# Designing a nanobody against a bacterial plasmid stabilization protein

Target, plasmid stabilization protein: MKLQWAETAKNDLVAIREFIAEDNPEVAKSWIDRLRKKARDIVRQPLAGRRVPELSRDDIREVLERNYRIVYQVHSDIISILTVFESHRLLPVENISKP

Starting nanobody, numbered sequentially along the chain: QVQLQESGGGLVQAGGSLRLSCAASERRLRYYPMGWFRQGPGKEREFAAAITYVDDSTYYADSVKGRFTISRDNDKNTVYLQMNSLKPDDTAVYYCAAGGFSHPEFITRPQLYGYWGQGTQVTVSS

This is the structural model for those sequences.
């Protein structure tokens, strides 16, 4: 299994680092390293992540590192990290997409 | 918790222009992907435009490409939608949304955005 990062996921890590650094500059790097390590661990058990609850897709899964969601796609021998975000920043308060 | 408030809607003649604004309280928008969605009469909510946060890449629905421009002013914590060359088919309630996934496959999907404004009506007369 080969791990790759979408450009959007790389940009997400930059934004997370900057967001954390506004309040806690010393911990920002350690959190980014922790998220990268969690993503690398996916290679060992690619199907262990759960389906993303906001999506109706079996090939798109997520793993959690505390309040962060690492969303990835499994295709052939490739794991693609699609996005990383803080879950309570993006949790749906209500389902507006179903009027 | 992000509270979004749209403004700038109204009645305009075909060929005219409007600028929508979306202001946030409590959170800096610079850390969120932002989108504009619209819902015409009897239609489902559809994607119009989105802007990412790190590189400010922009995405547009084919129906508005070249006519609409999304932009962000982080100092004012505001996202704009400049709408030029308006057509009657652009008549809709326009919604600002925050917190979607920044990946191109997902940034256009309304169900993946966590925060929404109340909407502002745009009516384009012929």
């Amino acid at each position: 299994m080969k791990l790759q990062w979408a450009e959007t996921a790389k940009n997400d890590l930059v934004a997370i680092r900057e967001f954390i650094a506004e309040d806690n500059p010393e911990v920002a790097k350690s959190w980014i390293d922790r998220l990268r390590k969690k993503a690398r661990d996916i290679v060992r058990q690619p199907l262990a992540g759960r389906r993303v609850p906001e999506l109706s897709r079996d090939d798109i899964r997520e793993v959690l590192e505390r309040n962060y969601r690492i969303v990835y796609q499994v295709h052939s021998d490739i794991i693609s990290i699609l996005t990383v975000f803080e879950s309570h920043r993006l949790l749906p308060v209500e389902n507006i997409s179903k009027p | 918790q992000v509270q979004l408030q749209e403004s700038g809607g109204g009645l305009v003649q075909a060929g005219g222009s409007l600028r929508l604004s979306c202001a946030a309280s409590e959170r800096r928008l610079r850390y969120y992907p932002m989108g504009w969605f619209r819902q015409g009469p009897g239609k489902e909510r559809e994607f119009a435009a989105a802007i990412t946060y790190v590189d400010d890449s922009t995405y547009y629905a084919d129906s508005v490409k070249g006519r609409f421009t999304i932009s962000r002013d982080n100092d004012k914590n505001t996202v704009y939608l400049q709408m030029n060359s308006l057509k009657p088919d652009d008549t809709a309630v326009y919604y600002c949304a925050a917190g979607g996934f920044s990946h191109p496959e997902f940034i256009t999907r309304p169900q993946l955005y966590g925060y929404w404004g109340q909407g502002t009506q745009v009516t384009v007369s012929s």

All structures and binding effects described here are computed, and none has been measured.

## CDR3 and the neighbouring loops

Suppose someone swaps Y32I+F101I into the starting nanobody, the first baseline. Is that an upgrade for binding?

Result: No, the prediction is more of a wash, so the baseline stays. Binder position 32 loses its packing against target R89, while I101 keeps target T83 and F85 but lets go of L90. New salt bridges, from binder R27 to target E22 and binder R28 to target D23, may offset the loss of the two rings.

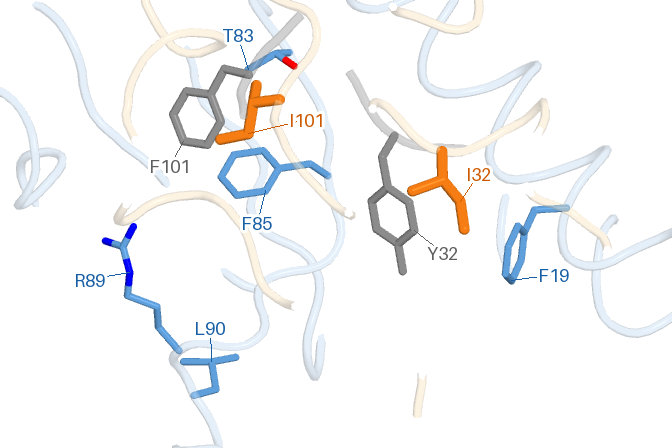
F101I and Y32I near target F19, T83, F85, R89 and L90, with old side chains gray, new ones orange and target residues blue. These views use one predicted model apiece and draw its polar contacts as dashes; the discussion ignores those that don't recur across predictions.

True or false: Y53W+S102I+H103L would boost the binder's affinity for the target.

Result: False; predicted affinity goes down. In the baseline, binder Y53 and S102 both hydrogen-bond to target D12, and binder H103 rests on target L82. The variant cannot be placed reliably, but removing both hydroxyl partners of a charged target residue is a plausible cost.

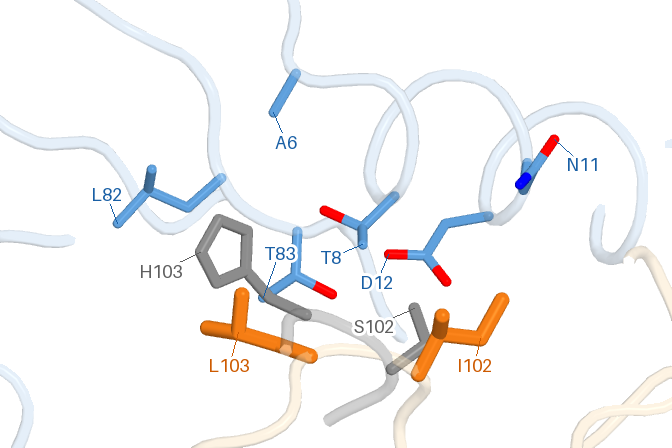
H103L and S102I near target T8, D12, L82 and T83.

Which direction does affinity move with R30E+D55Y+F101L?

Result: Downward, by prediction. Binder R30 and D55 only graze target E18 and N11, respectively, whereas binder F101 lies against target T83, F85 and L90. Leucine may cover that patch less well, and the new glutamate may be repelled by the acidic helix. Without a dependable pose, both ideas remain guesses.

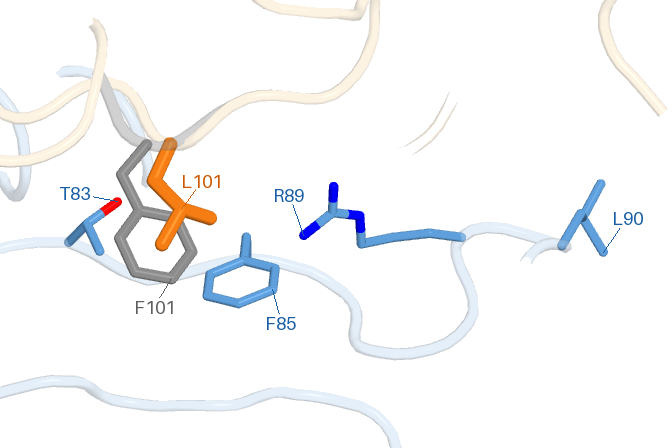
F101L near target T83, F85, R89 and L90.

How does R28K+G114E alter the way the binder recognises the target?

Result: Predicted recognition improves greatly, and this variant becomes the baseline. Where glycine only brushed the target, binder E114 hydrogen-bonds to target S87 and the backbone of H88 and R89, a job that suits a carboxylate. Binder position 28 trades its salt bridge with target E22 for packing on F19, while binder R27 pairs with target E22 and D23. The whole pose shifts, and neither edit can take the credit alone.

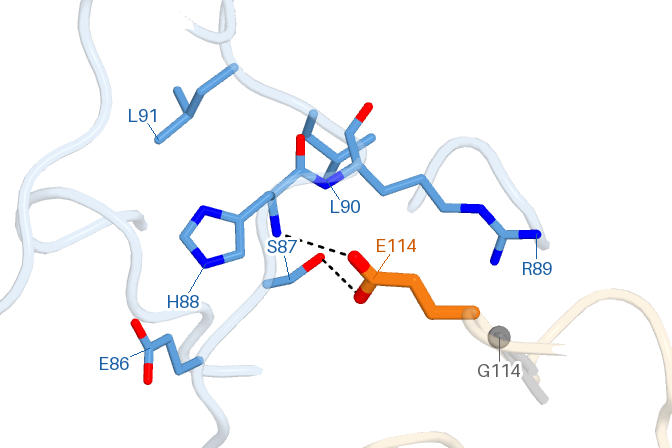
G114E beside the target stretch from E86 to L91.

Would swapping in Y53D+P104V+Y113D be an upgrade for binding?

Result: No, it is a large predicted downgrade. In the baseline, binder Y53 hydrogen-bonds to target D12 and packs against D12 and A15. Binder P104 skims target T8, and the backbone of binder Y113 bonds to target R89. No trustworthy pose emerges for the variant, though an aspartate at 53 would probably repel target D12.

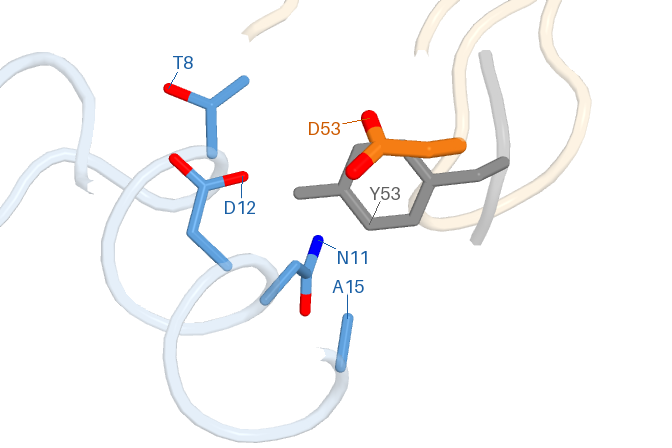
Y53D, laid onto the earlier design's pose, near target T8, N11, D12 and A15.

True or false: D56G+G100V+F101W would raise affinity.

Result: True, computed affinity goes up, and all three edits join the baseline. Binder position 100 exchanges a backbone hydrogen bond to target T83 for packing on F85. Binder W101 keeps target V52, E54, V71 and F85, and touches T83 in place of R69. The larger side chains may cover this largely nonpolar surface more fully. Binder position 56 has no lasting contact before or after, but could still contribute, since the pose shifts and binder Y53 now hydrogen-bonds to target E18.

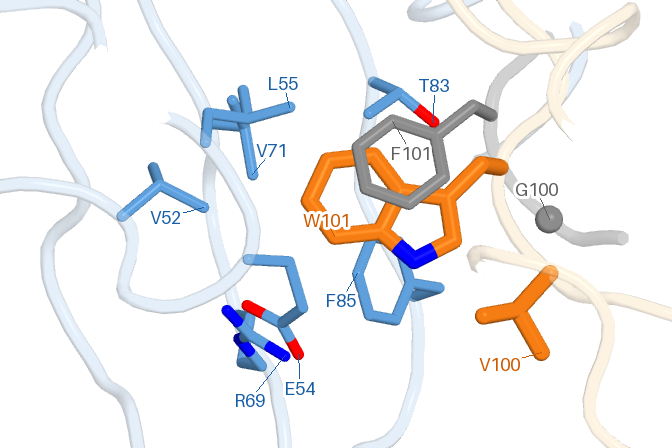
F101W and G100V near target V52, E54, R69, V71, T83 and F85.

## The target helix and the flanks of CDR3

Which way does affinity move with Y31V+Y53W?

Result: Sharply downward in the prediction. Binder Y31 lies across target E18, F19 and E22 and hydrogen-bonds to E22, whereas valine reaches only A15. Binder Y53 packs against target A15 and E18 and bonds to E18, whereas tryptophan finds no stable contact. The helix seems to suit tyrosine's combination of ring and hydroxyl.

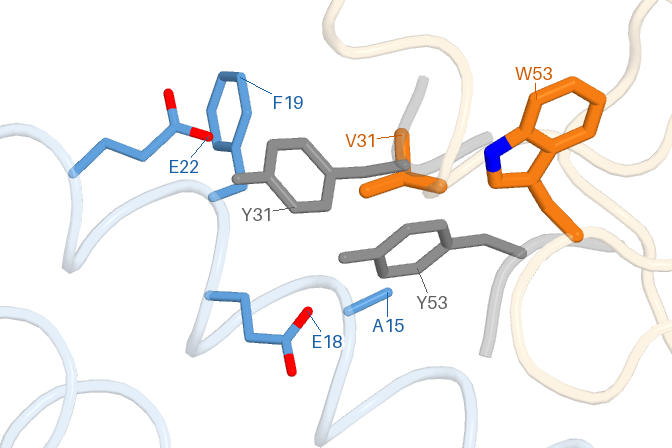
Y31V and Y53W near target A15, E18, F19 and E22.

How does S102E+L112N alter recognition of the target?

Result: Modelled recognition worsens greatly. Binder S102 hydrogen-bonds to target D12 and T83, and binder L112 leans on target E54. The variant's placement is too uncertain to read contacts from, but glutamate would likely bring bulk and a like charge next to target D12, and asparagine offers less nonpolar surface than leucine.

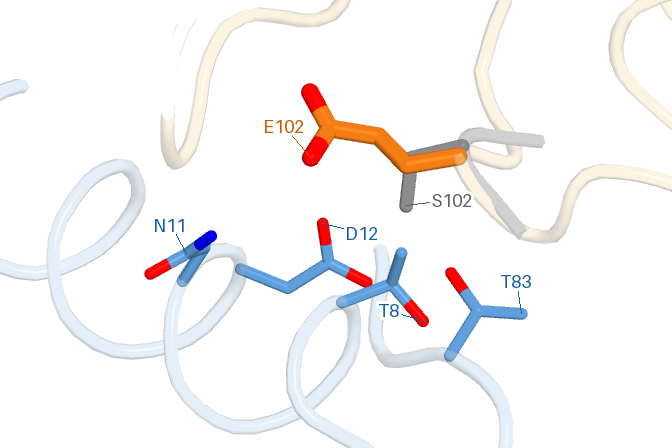
S102E, laid onto the earlier design's pose, near target T8, N11, D12 and T83.

Suppose someone introduces M34R+Q111G. Is that an upgrade?

Result: Yes, a predicted upgrade, and both edits are carried into the baseline. Neither position touches the target steadily, before or after. The salt bridge to target D23 passes from binder K28 to binder R27, but the contacts do not explain the gain. An indirect effect on loop shape is possible.

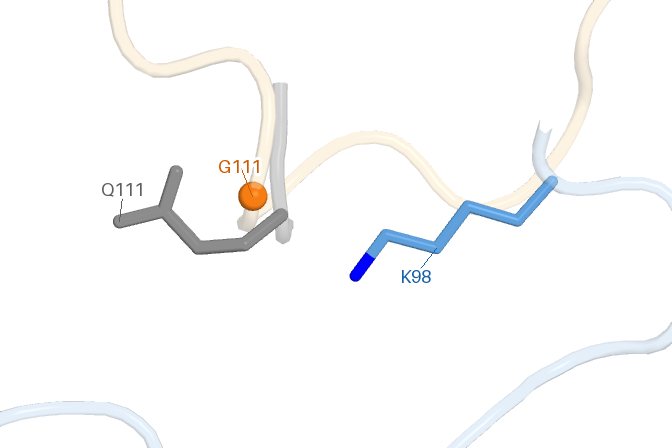
Q111G shown with target K98.

True or false: K28M+Y53R+E114N would strengthen binding.

Result: False; predicted affinity falls steeply. Binder M28 keeps target F19 and adds R89 and L90. Binder R53 keeps target A15 and forms a salt bridge with D12, but loses the tyrosine's hold on E18. Binder position 114 goes from grazing target H88 to packing on L90. The lost tyrosine or glutamate may outweigh these additions, though the contacts do not settle it.

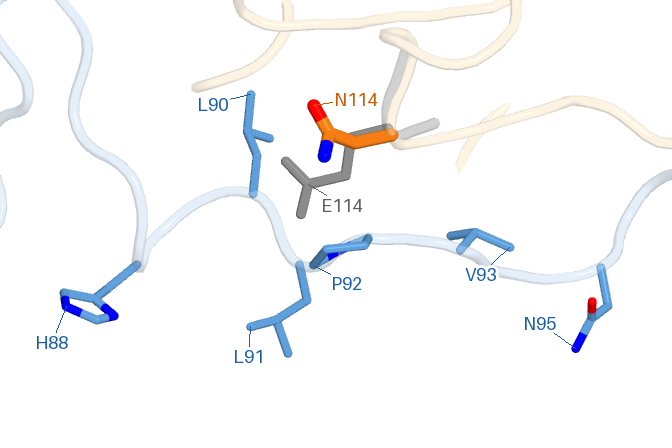
E114N near target H88, L90, L91, P92, V93 and N95.

## CDR3 on the target's strands

In which direction does F106I+E114D move affinity?

Result: Far downward, as computed. Binder F106 sits against target L55, I60 and L82, while isoleucine only just reaches L55. Binder position 114 moves from a faint contact with target H88 to packing on I96. Uncovering the hydrophobic patch is a likely cost, although the shorter acid may share the blame.

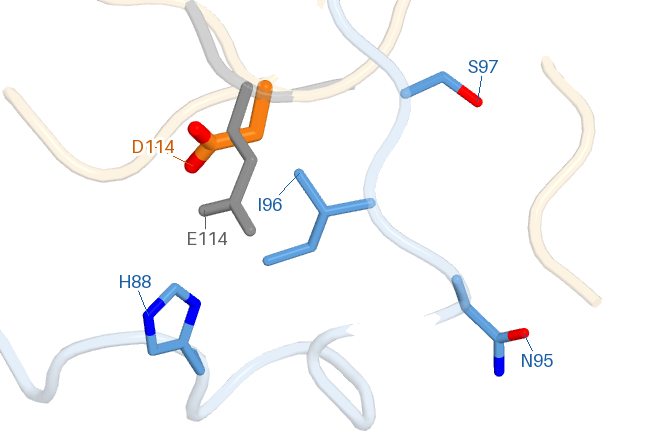
E114D near target H88, N95, I96 and S97.

What does W101F+H103L do to the way the binder recognises the target?

Result: Predicted recognition becomes much worse. Phenylalanine at binder 101 retains target V52, T83 and F85 but loses E54 and V71. Binder L103 keeps the histidine's contact with target L82 and adds T8. Nearby, binder S102 loses its bond to target T83 and binder F106 comes off target L82, suggesting that the edits unsettle this whole stretch of CDR3.

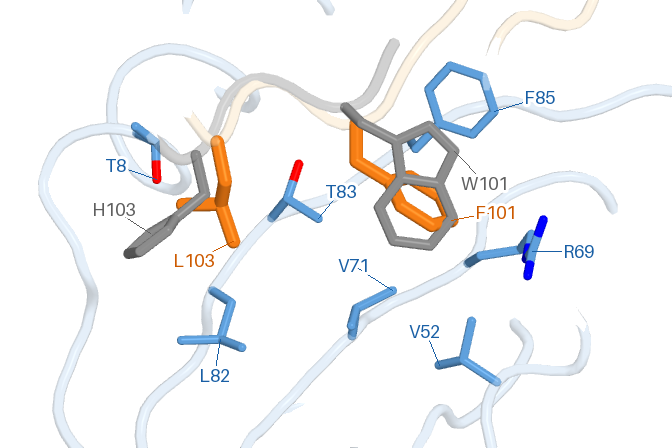
W101F and H103L near target T8, V52, V71, L82, T83 and F85.

## The helix face and the rim of the site

If someone swaps in Y53H+V54T+E114N, is that an upgrade for binding?

Result: No, a large downgrade is predicted. Binder H53 stays on target A15 and hydrogen-bonds to D12 and the backbone of N11, but gives up E18. Binder V54 touches target N11, V14 and A15, while the more polar threonine keeps only A15. Binder position 114 remains marginal, brushing target R89 instead of H88. New hydrogen bonds apparently cannot make up for what is lost.

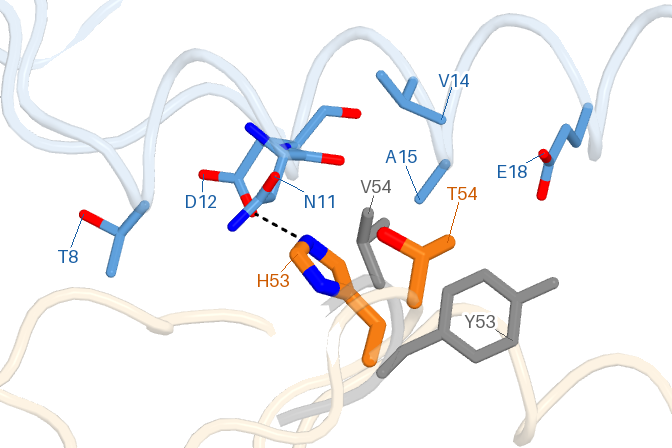
Y53H and V54T near target N11, D12, V14, A15 and E18.

True or false: R27S+R30N+Y31F would boost affinity.

Result: False; expected affinity goes down. Binder R27 loses its salt bridges with target E22 and D23, and binder R30 loses its own with target E22. Binder F31 packs much as the tyrosine does but has no hydroxyl to offer target E22. Binder K28 takes over both target acids, which seems not to be enough.

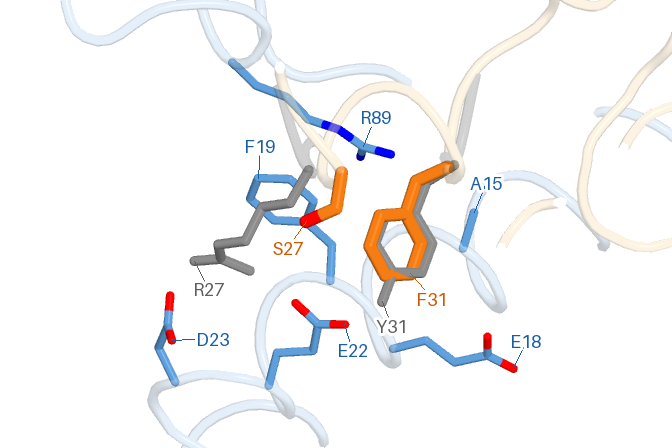
Y31F and R27S near target E18, F19, E22 and D23.

Where does affinity go with R30Y+Y53I?

Result: A long way downward, according to the prediction. Neither new side chain holds a contact. Binder position 30 loses its salt bridge to target E22, and binder position 53 loses target A15 and E18. Binder Y31 also stops packing on target E22. Together these changes probably loosen the grip on the acidic helix.

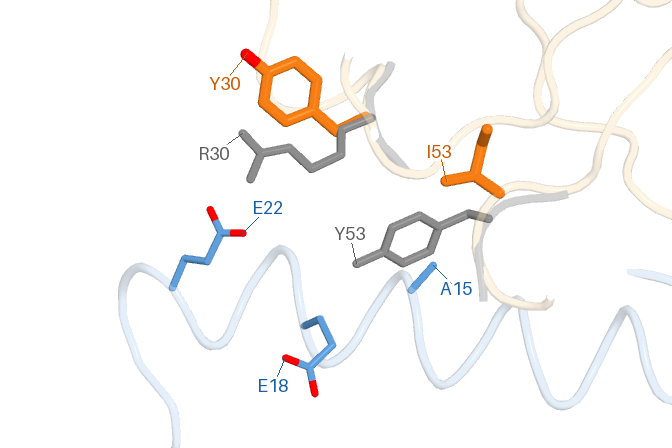
Y53I and R30Y near target A15, E18 and E22.

How does Y53H+G111R+L112Q change recognition?

Result: Computed recognition worsens greatly. In the baseline, binder Y53 engages target A15 and E18, binder L112 rests on target E54, and binder G111 has no regular partner. The variant settles into no convincing pose, so the cause is unclear. Histidine may be too short to reproduce the tyrosine's bond to target E18.

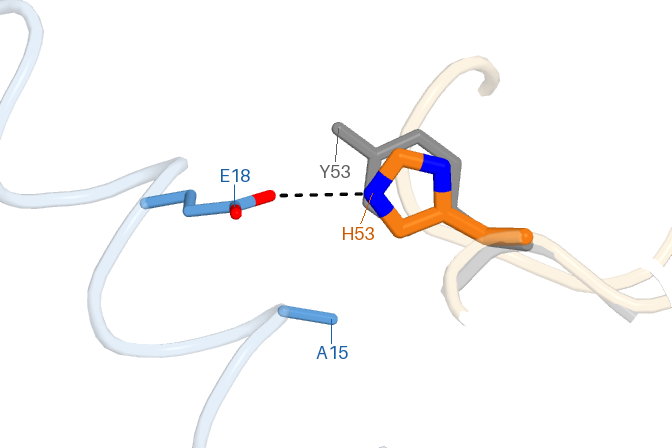
Y53H near target A15 and E18.

Suppose someone puts in G111W+L112Y. Is that an upgrade?

Result: No, it is a large modelled downgrade. Binder W111 reaches target V93 and E94, where glycine has no steady contact, and binder Y112 keeps target E54 while adding L55. Binder R109 is also no longer close to the like-charged target R57. These favorable-looking changes leave the result unexplained, though the loop may need glycine's flexibility or lack room for two rings.

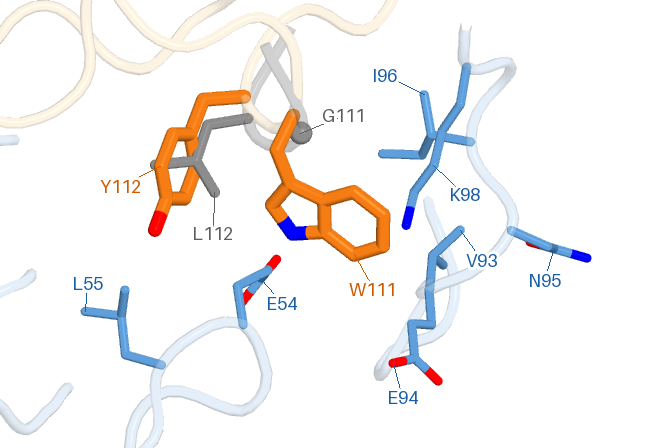
G111W and L112Y near target E54, L55, V93 and E94.

## The whole interface

The best design overall carries R28K+M34R+D56G+G100V+F101W+Q111G+G114E. It is predicted to bind far better than the starting nanobody, and its interface is modelled with confidence.

Final sequence: QVQLQESGGGLVQAGGSLRLSCAASERKLRYYPRGWFRQGPGKEREFAAAITYVDGSTYYADSVKGRFTISRDNDKNTVYLQMNSLKPDDTAVYYCAAGVWSHPEFITRPGLYEYWGQGTQVTVSS

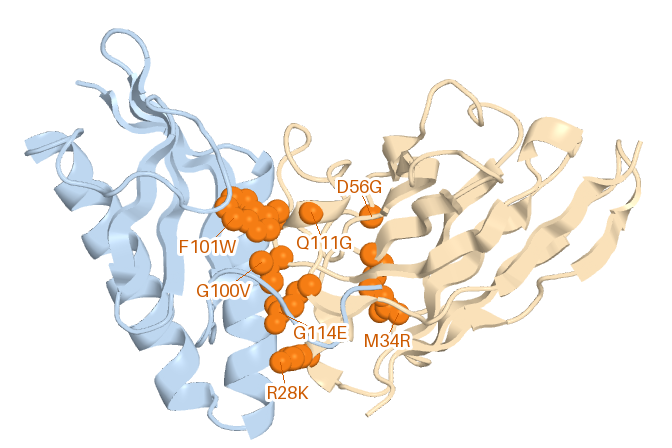
The whole final complex, with the target pale blue, the binder pale orange and side chains that differ from the start as orange spheres.

What does this target want from a binder? Every variant combines edits, so preferences at single positions are inferences.

Along the target's acidic helix, the predictions favor positive charges and tyrosines. Binder R27 and R30 pair with target E22, with R27 also reaching target D23. Binder Y31 and Y53 supply rings for packing and hydroxyls for target E22 and E18, and binder V54 adds a compact nonpolar contact.

Across the target's strands and adjoining loops, they favor hydrophobic side chains in CDR3: binder V100 and W101 around target F85, and binder F106 on target L55, I60 and L82. Small, polar binder S102 links target D12 and T83, and binder E105 pairs with target R57. The predictions also favor keeping binder R34, G111, L112 and E114, despite their sparse or absent contacts.

They disfavor acidic side chains facing target D12, smaller residues at binder 101 and 106, and added bulk at binder 111 and 112 together. Every variant that replaces binder Y53 is predicted to bind less well, even when it gains contacts in exchange.